# Designing a nanobody against steroid delta-isomerase

The target is steroid delta-isomerase from Sphingomonas: MPNPEKMIAAVHAYIAAFDAGDPDAVAALYAENATCEDPIGTPQHHGREAIRAFYTESMKTGAKLKLEGPIRVAGDYAVFPFSVNLHYEGSDKRIDVIDTFKFDDNDHVIEMKAYWGQINMHGF

The starting nanobody, numbered sequentially like the target, is: QVQLVESGGGLVQAGGSLTLSCVASGRTVSIYGMGWFRQAPGKEREFVAAIMWGVDFTNYADSVKGRFTISRDDAKNTVYLQMNSLKPEETAVYYCAARKNYLLSRDEKGYDYWGQGTQVTVSS

Predicted starting complex, target first:
């Protein structure tokens, strides 16, 4: 079973990586064979290198993440509500998201899913 | 890397309809969003519509909302713009554009690849 304190720390590290614009820091949270689906319904990114490339592109927007409520930890999952905040194309934009992180026994994210749809996008 | 080819332009009477197509080829696995822009003579290029691949998230310029529909066929790497109730002021060269970031964008600077355009002429 993954360690709950390390799971919570990983969520904060994920948010901090966006503050830093550091896709390598995000990729390091993932297991080598992990998957990332963001948003739900789009093709999954398989493996750490594909995941790094995805975050490299998404961070070009200058996005900053803000935790919007308590991190829920249950079994090997961390589930948390947050907002994506960015300023580009002359205006402020926001997306309201819930992520699920599933952890492996080495406290790395093995599966990530981001839950948001068009109704959650503001300013676009 | 990615080539975009528009088709379907032509002459149409005011109130009429036209369907534009844009076929993407090359490294299309890196494309997450597509859009249509238009440029009338002597004016700046303006946003018309955008669609996110993998899901049906769409965005429209206010001036075309309810009359234009953007859609996609992932199997053919093709995006469509159905234009109904066309007005003379919509005479323009229509451009297809694609972006590597999958967030919807209304700004031409957010697009990485561009087609050469197709002329639409709406007669009064």
């Amino acid at each position: 079973m993954p360690n709950p304190e390390k799971m919570i720390a990983a969520v904060h590290a994920y948010i901090a990586a966006f503050d830093a614009g550091d896709p390598d820091a995000v990729a390091a949270l993932y297991a080598e064979n992990a998957t990332c689906e963001d948003p739900i319904g789009t093709p999954q990114h398989h493996g750490r290198e594909a995941i790094r490339a995805f975050y490299t592109e998404s961070m070009k927007t200058g996005a900053k993440l803000k935790l919007e409520g308590p991190i829920r930890v249950a079994g090997d999952y961390a589930v948390f509500p947050f907002s994506v905040n960015l300023h580009y194309e002359g205006s402020d934009k926001r997306i309201d998201v819930i992520d699920t992180f599933k952890f492996d026994d080495n406290d790395h994210v093995i599966e990530m899913k981001a839950y948001w749809g068009q109704i959650n996008m503001h300013g676009f | 890397q990615v080539q975009l080819v528009e088709s379907g332009g032509g002459l149409v009477q005011a109130g009429g309809s036209l369907t534009l197509s844009c076929v993407a080829s090359g490294r299309t696995v890196s494309i997450y969003g597509m859009g249509w822009f238009r440029q009338a003579p002597g004016k700046e290029r303006e946003f018309v519509a955008a669609i996110m691949w993998g899901v049906d998230f769409t965005n429209y310029a206010d001036s075309v909302k309810g009359r234009f529909t953007i859609s996609r066929d992932d199997a053919k790497n093709t995006v469509y713009l159905q234009m109904n109730s066309l007005k003379p002021e919509e005479t323009a060269v229509y451009y297809c554009a694609a972006r590597k970031n999958y967030l919807l964008s209304r700004d031409e600077k957010g697009y990485d690849y561009w087609g050469q355009g197709t002329q639409v002429t709406v007669s009064s």

Every structure and effect on binding here is a computed prediction, plausible but unmeasured.

## CDR1 and the CDR3 residues near target E89

Does swapping G to N at position 33 and D to R at position 107 compromise the starting nanobody's binding? No, the prediction improves, and both swaps carry forward. In CDR3, R107 still rests against target E89 but loses a backbone hydrogen bond to it. Replacing an acid with a base beside E89 may help. In CDR1, N33 makes no stable contact, although neighboring Y32 gains a hydrogen bond to the backbone of target D38. Either swap could be responsible.

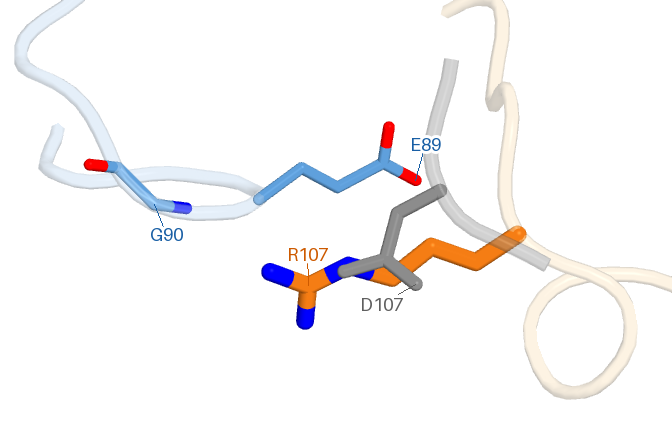
D to R at position 107, with the old side chain gray, the new one orange, and target E89 and G90 blue. The close-ups each come from a single predicted structure, whose polar contacts are dashed; only those that persist from model to model count as bonds in the text.

How is binding affected by L to K at position 104 and S to G at position 105? Negatively, in the prediction. Binder position 104 only grazes the target either way, but glycine gives up the hydrogen bond from S105 to target E89 and may loosen CDR3. Binder Y32 also loses its hydrogen bonds to target D38 and H45.

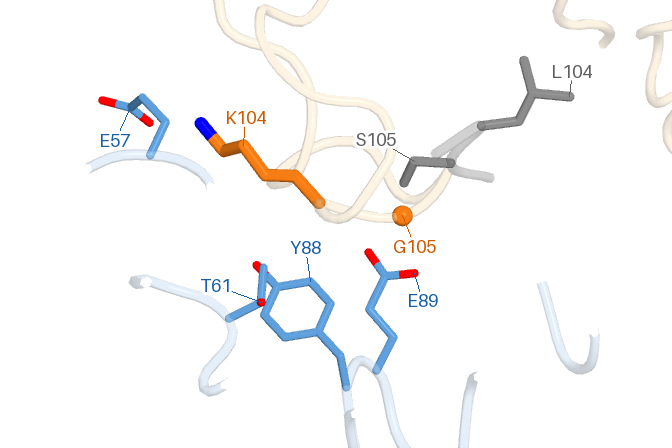
L to K at position 104 and S to G at position 105 near target E57, T61, Y88 and E89, with the old binder overlaid on the new pose.

## The CDR2 and CDR3 contact surfaces

Does swapping V to S at position 55 and L to W at position 103 undermine the current lead? Yes, predicted binding falls sharply. In the lead, V55 of CDR2 lies against target G41 and T42, and L103 of CDR3 against target T61, Y88 and F124. Tryptophan may be too bulky there, but the variant cannot be placed reliably, so its contacts are unknown.

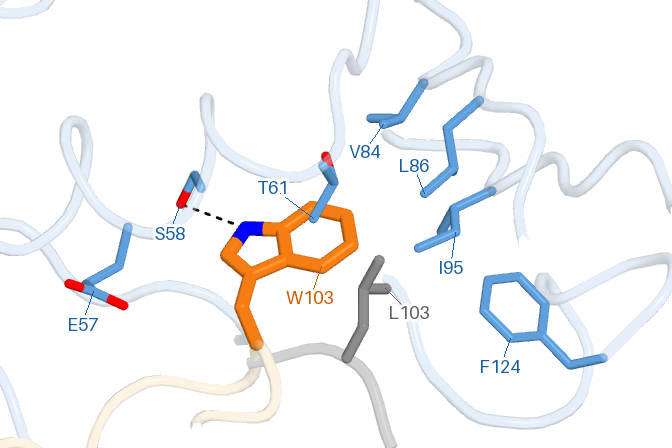
L to W at position 103, with target residues including T61, L86, I95 and F124.

Do S to H at position 105 and R to K at position 107 compromise binding? Yes, the prediction is far worse, with no dependable binding arrangement. Both original residues touch target E89. Lysine keeps the positive charge, so suspicion falls more on losing the small, hydrogen-bonding serine, though neither swap is tested alone.

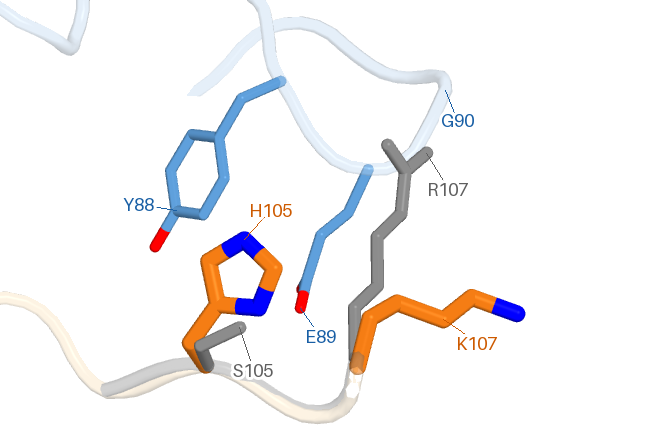
S to H at position 105 and R to K at position 107, with target Y88, E89 and G90.

What happens with V to L at position 55 and F to L at position 57? Modelled binding suffers badly, and no convincing complex emerges. In the current lead, F57 covers target P39, W116, G117 and Q118. Both swaps stay hydrophobic, which suggests that CDR2 needs a particular shape as well as a greasy surface.

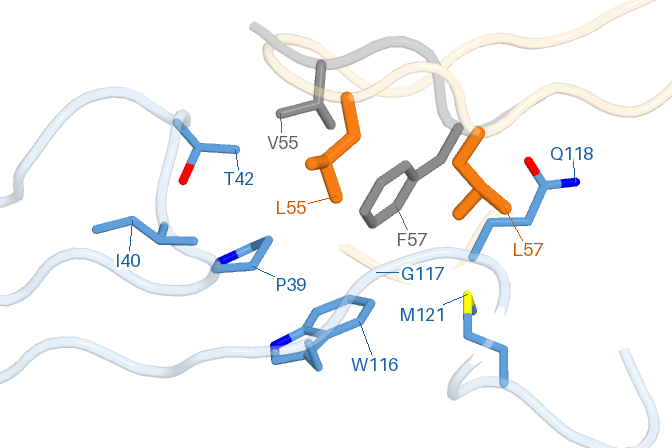
V to L at position 55 and F to L at position 57, with target residues including P39, T42, W116 and Q118.

## CDR3 between target D38 and F124

Does Y to Q at position 102 undermine what the current lead does well? No, predicted binding improves, and this variant becomes the lead. The tyrosine lies against target F54, S58 and W116. Glutamine keeps the F54 contact and hydrogen-bonds to both the backbone and side chain of target D38. This lone swap suggests that a well-placed amide is worth more here than broad aromatic contact.

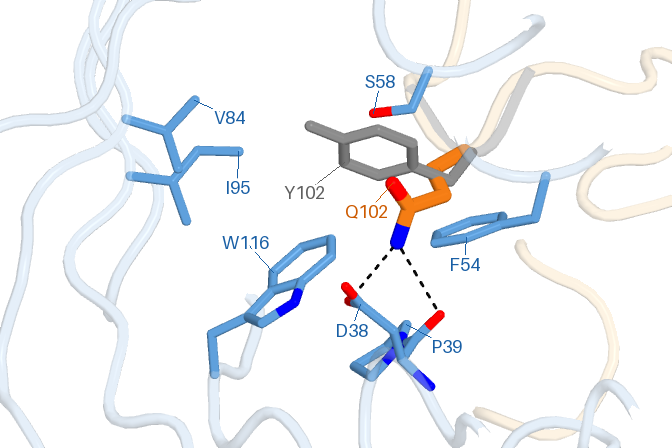
Y to Q at position 102, with target residues including D38, F54, S58 and W116.

Is binding compromised by Q to Y at position 102 and R to D at position 107? Yes, it is predicted to weaken. Tyrosine regains its packing but forfeits both hydrogen bonds to target D38. Aspartate recovers a backbone hydrogen bond to target E89 while bringing two negative charges together. Both reversals plausibly contribute.

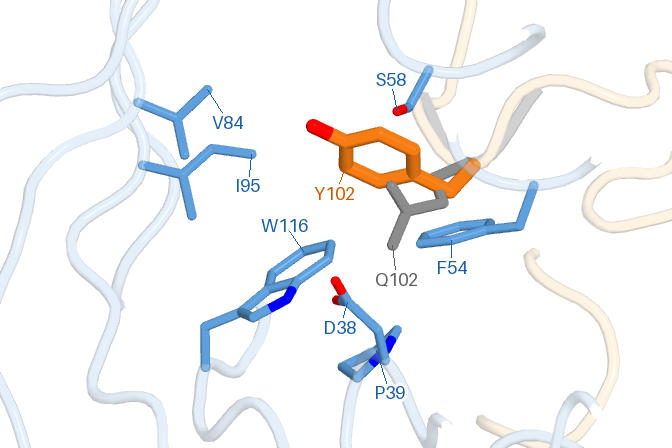
Q to Y at position 102, with target residues including D38, F54, S58 and W116.

How does binding respond to G to I at position 54 and L to K at position 103? Very poorly, in the prediction, which leaves the nanobody's placement uncertain. Lysine would bring a charge to the largely hydrophobic patch at target Y88 and F124. Binder G54 only brushes target G41, but a branched replacement could strain CDR2.

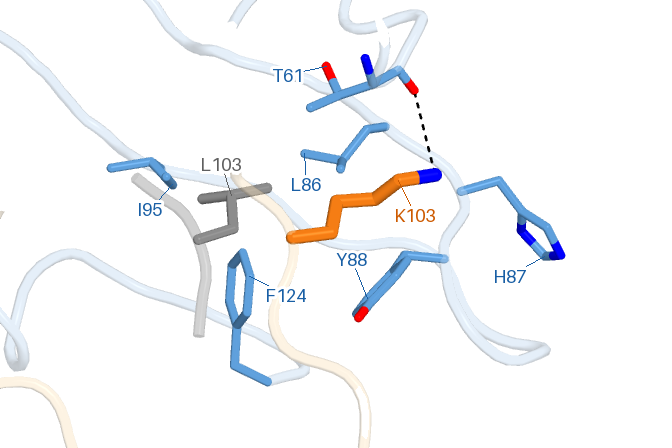
L to K at position 103, with target residues including T61, L86, Y88 and F124.

Do N to H at position 33 and L to V at position 103 undermine the current lead? No, they build on its predicted binding, and both are kept. Valine preserves the contacts with target T61, Y88 and F124 and adds L86, suggesting that a compact hydrophobe fits well. Binder position 33 still has no stable contact, though an indirect contribution remains possible.

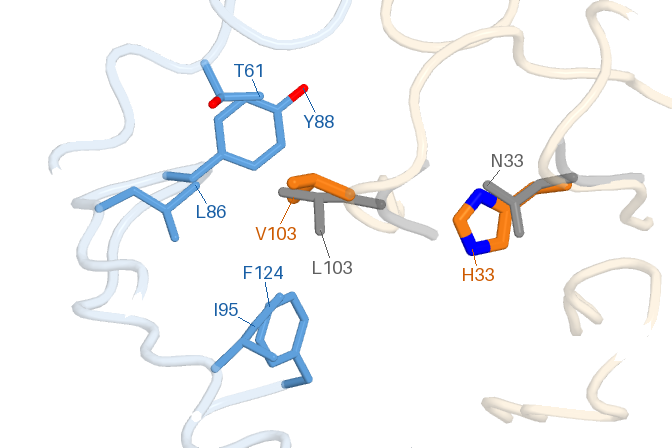
L to V at position 103 and N to H at position 33, with target T61, L86, Y88, I95 and F124.

## The edges of CDR2

Does swapping W to I at position 53 and N to M at position 59 compromise binding? No, the prediction roughly matches the current lead, which stays in place. Binder position 53 skims target T42 either way. Methionine settles more closely against target F124 than asparagine does, but the added contact brings no clear net benefit.

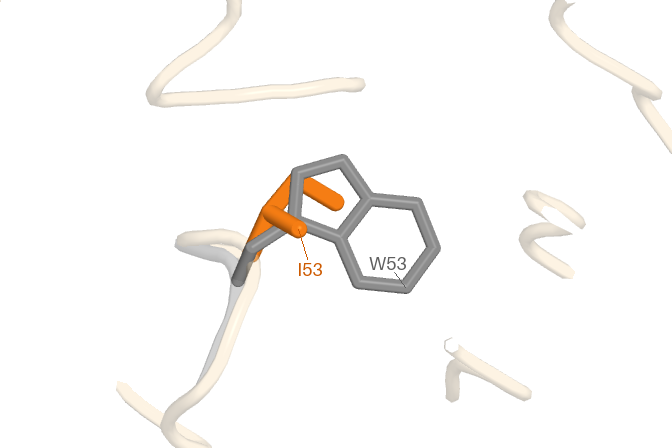
W to I at position 53, with no target residue close enough to draw.

## Around target D38, E57 and E89

How is binding affected by N to F at position 101 and Q to Y at position 102? It is predicted to drop steeply. The rings add contacts with target S58, T61 and W116, but binder N101's hydrogen bond to the backbone of target E57 disappears, as do both bonds from binder Q102 to target D38. The new contacts apparently cannot replace these polar anchors.

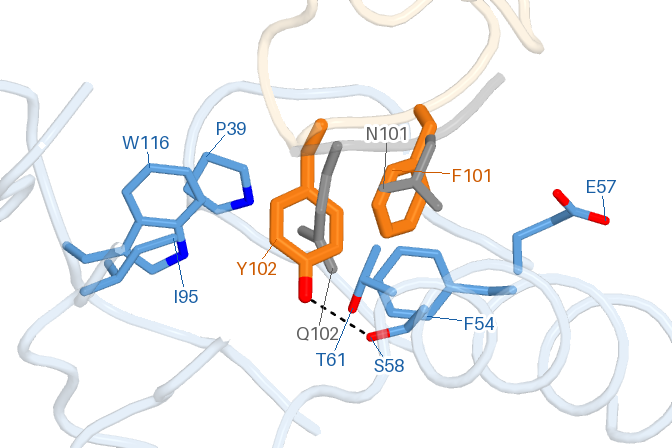
N to F at position 101 and Q to Y at position 102, with target residues including F54, E57, S58 and W116.

Do V to N at position 55 and R to F at position 106 undermine the current lead? Yes, predicted binding is much worse, and the model finds no trustworthy way to dock the variant. Asparagine would put a polar group where valine meets target G41. Binder R106 hydrogen-bonds to target E89 through its backbone, which phenylalanine could also supply, so any harm there may come from a change in loop shape or the lost charge.

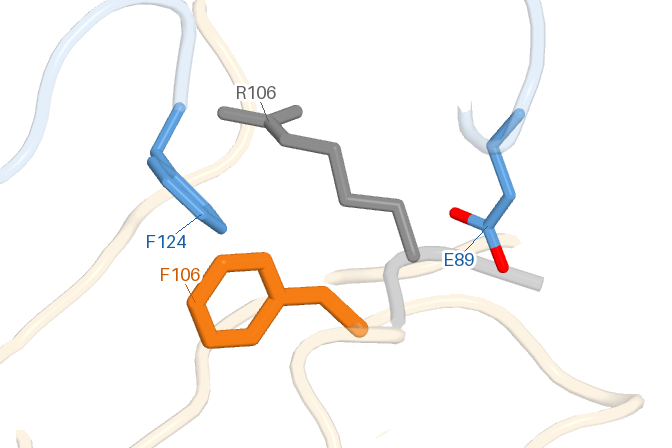
R to F at position 106 near target E89 and F124, with the variant overlaid on the earlier design's pose.

Do Y to F at position 32 and V to L at position 55 compromise binding? Yes, severely, according to the prediction. Without its hydroxyl, binder residue 32 loses hydrogen bonds to target H45 and the D38 backbone, and touches only target F54. Leucine keeps target G41 and adds T42. The missing hydroxyl is a tempting explanation, but this leucine also appears in an earlier poor variant.

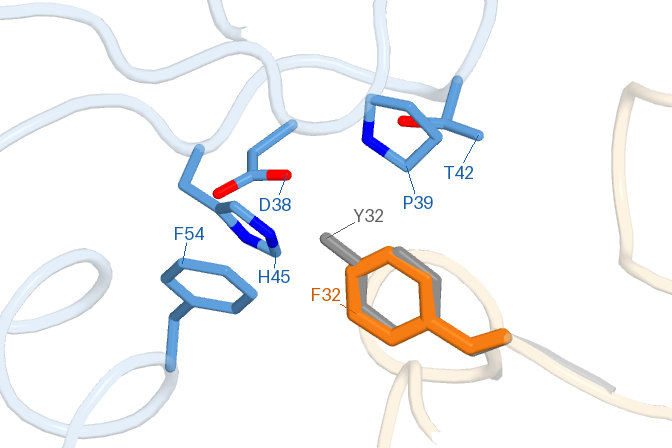
Y to F at position 32, with target D38, P39, T42, H45 and F54.

How is binding affected by Q to Y at position 102 and L to F at position 104? Negatively, the model predicts. Tyrosine reaches target I95 and W116 and hydrogen-bonds to target S58, while phenylalanine rests on target F124. Yet both hydrogen bonds to target D38 vanish again, and binder F57 loses touch with target W116 and G117. Those losses seem to outweigh the extra packing.

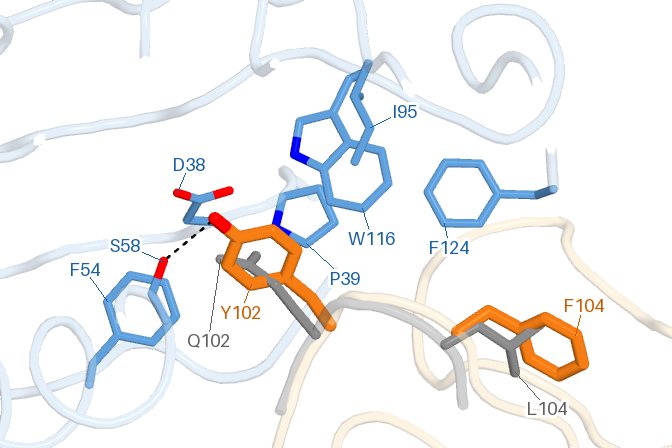
Q to Y at position 102 and L to F at position 104, with target residues including D38, S58, W116 and F124.

Does swapping D to S at position 56 and S to N at position 105 undermine the current lead? Yes, computed binding declines greatly. Position 56 in CDR2 only grazes target Q118, before and after. Asparagine leans on target Y88 and gives up serine's hydrogen bond to target E89, while binder Q102 loses both bonds to target D38. A small change at position 105 may therefore shift other parts of CDR3.

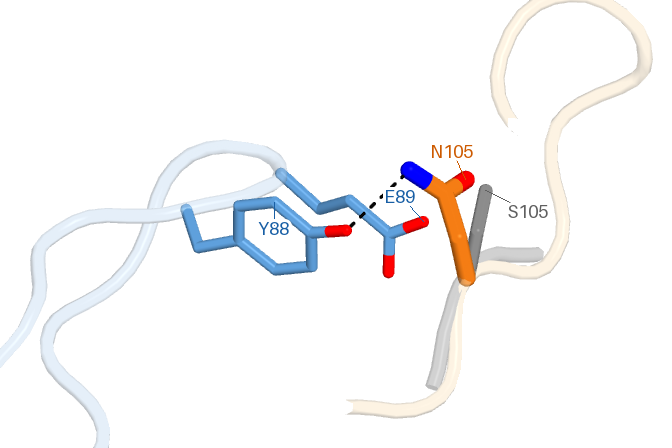
S to N at position 105, with target Y88 and E89.

## The whole interface

The best design overall is: QVQLVESGGGLVQAGGSLTLSCVASGRTVSIYHMGWFRQAPGKEREFVAAIMWGVDFTNYADSVKGRFTISRDDAKNTVYLQMNSLKPEETAVYYCAARKNQVLSRREKGYDYWGQGTQVTVSS

It differs from the start by G to H at position 33, Y to Q at 102, L to V at 103 and D to R at 107. It is predicted to bind far better than the starting nanobody, and its interface is modelled with confidence.

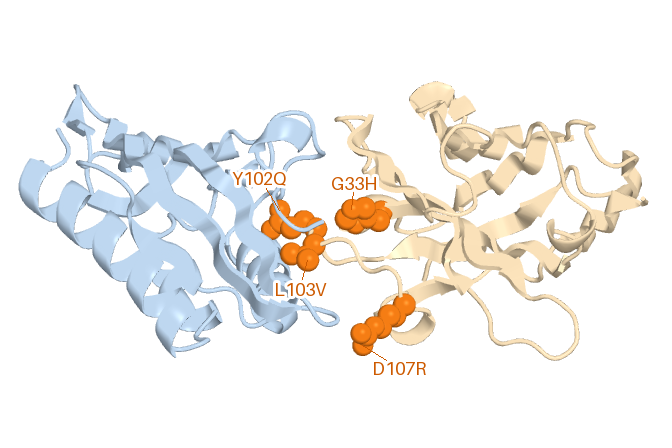
The final complex, with the target pale blue, the binder pale orange, and side chains that differ from the start shown as orange spheres.

The predictions favor a CDR3 with precise polar contacts. The clearest case is glutamine at 102, which hydrogen-bonds to target D38 and is the only swap tested alone. Binder N101 bonds to the backbone of target E57, and binder S105 and the R106 backbone hold target E89. Paired swaps suggest a compact hydrophobe at 103, against target T61, L86, Y88 and F124, and arginine over an acid at 107.

Outside CDR3, they favor keeping binder Y32, whose hydroxyl reaches target D38 and H45, binder V55 against target G41, and the aromatic binder F57 across target W116, G117 and Q118.

They discourage tyrosine at 102, a bulky or charged residue at 103, and replacing V55 or S105. Every variant that alters either of those last two fares worse, although each also carries a second swap.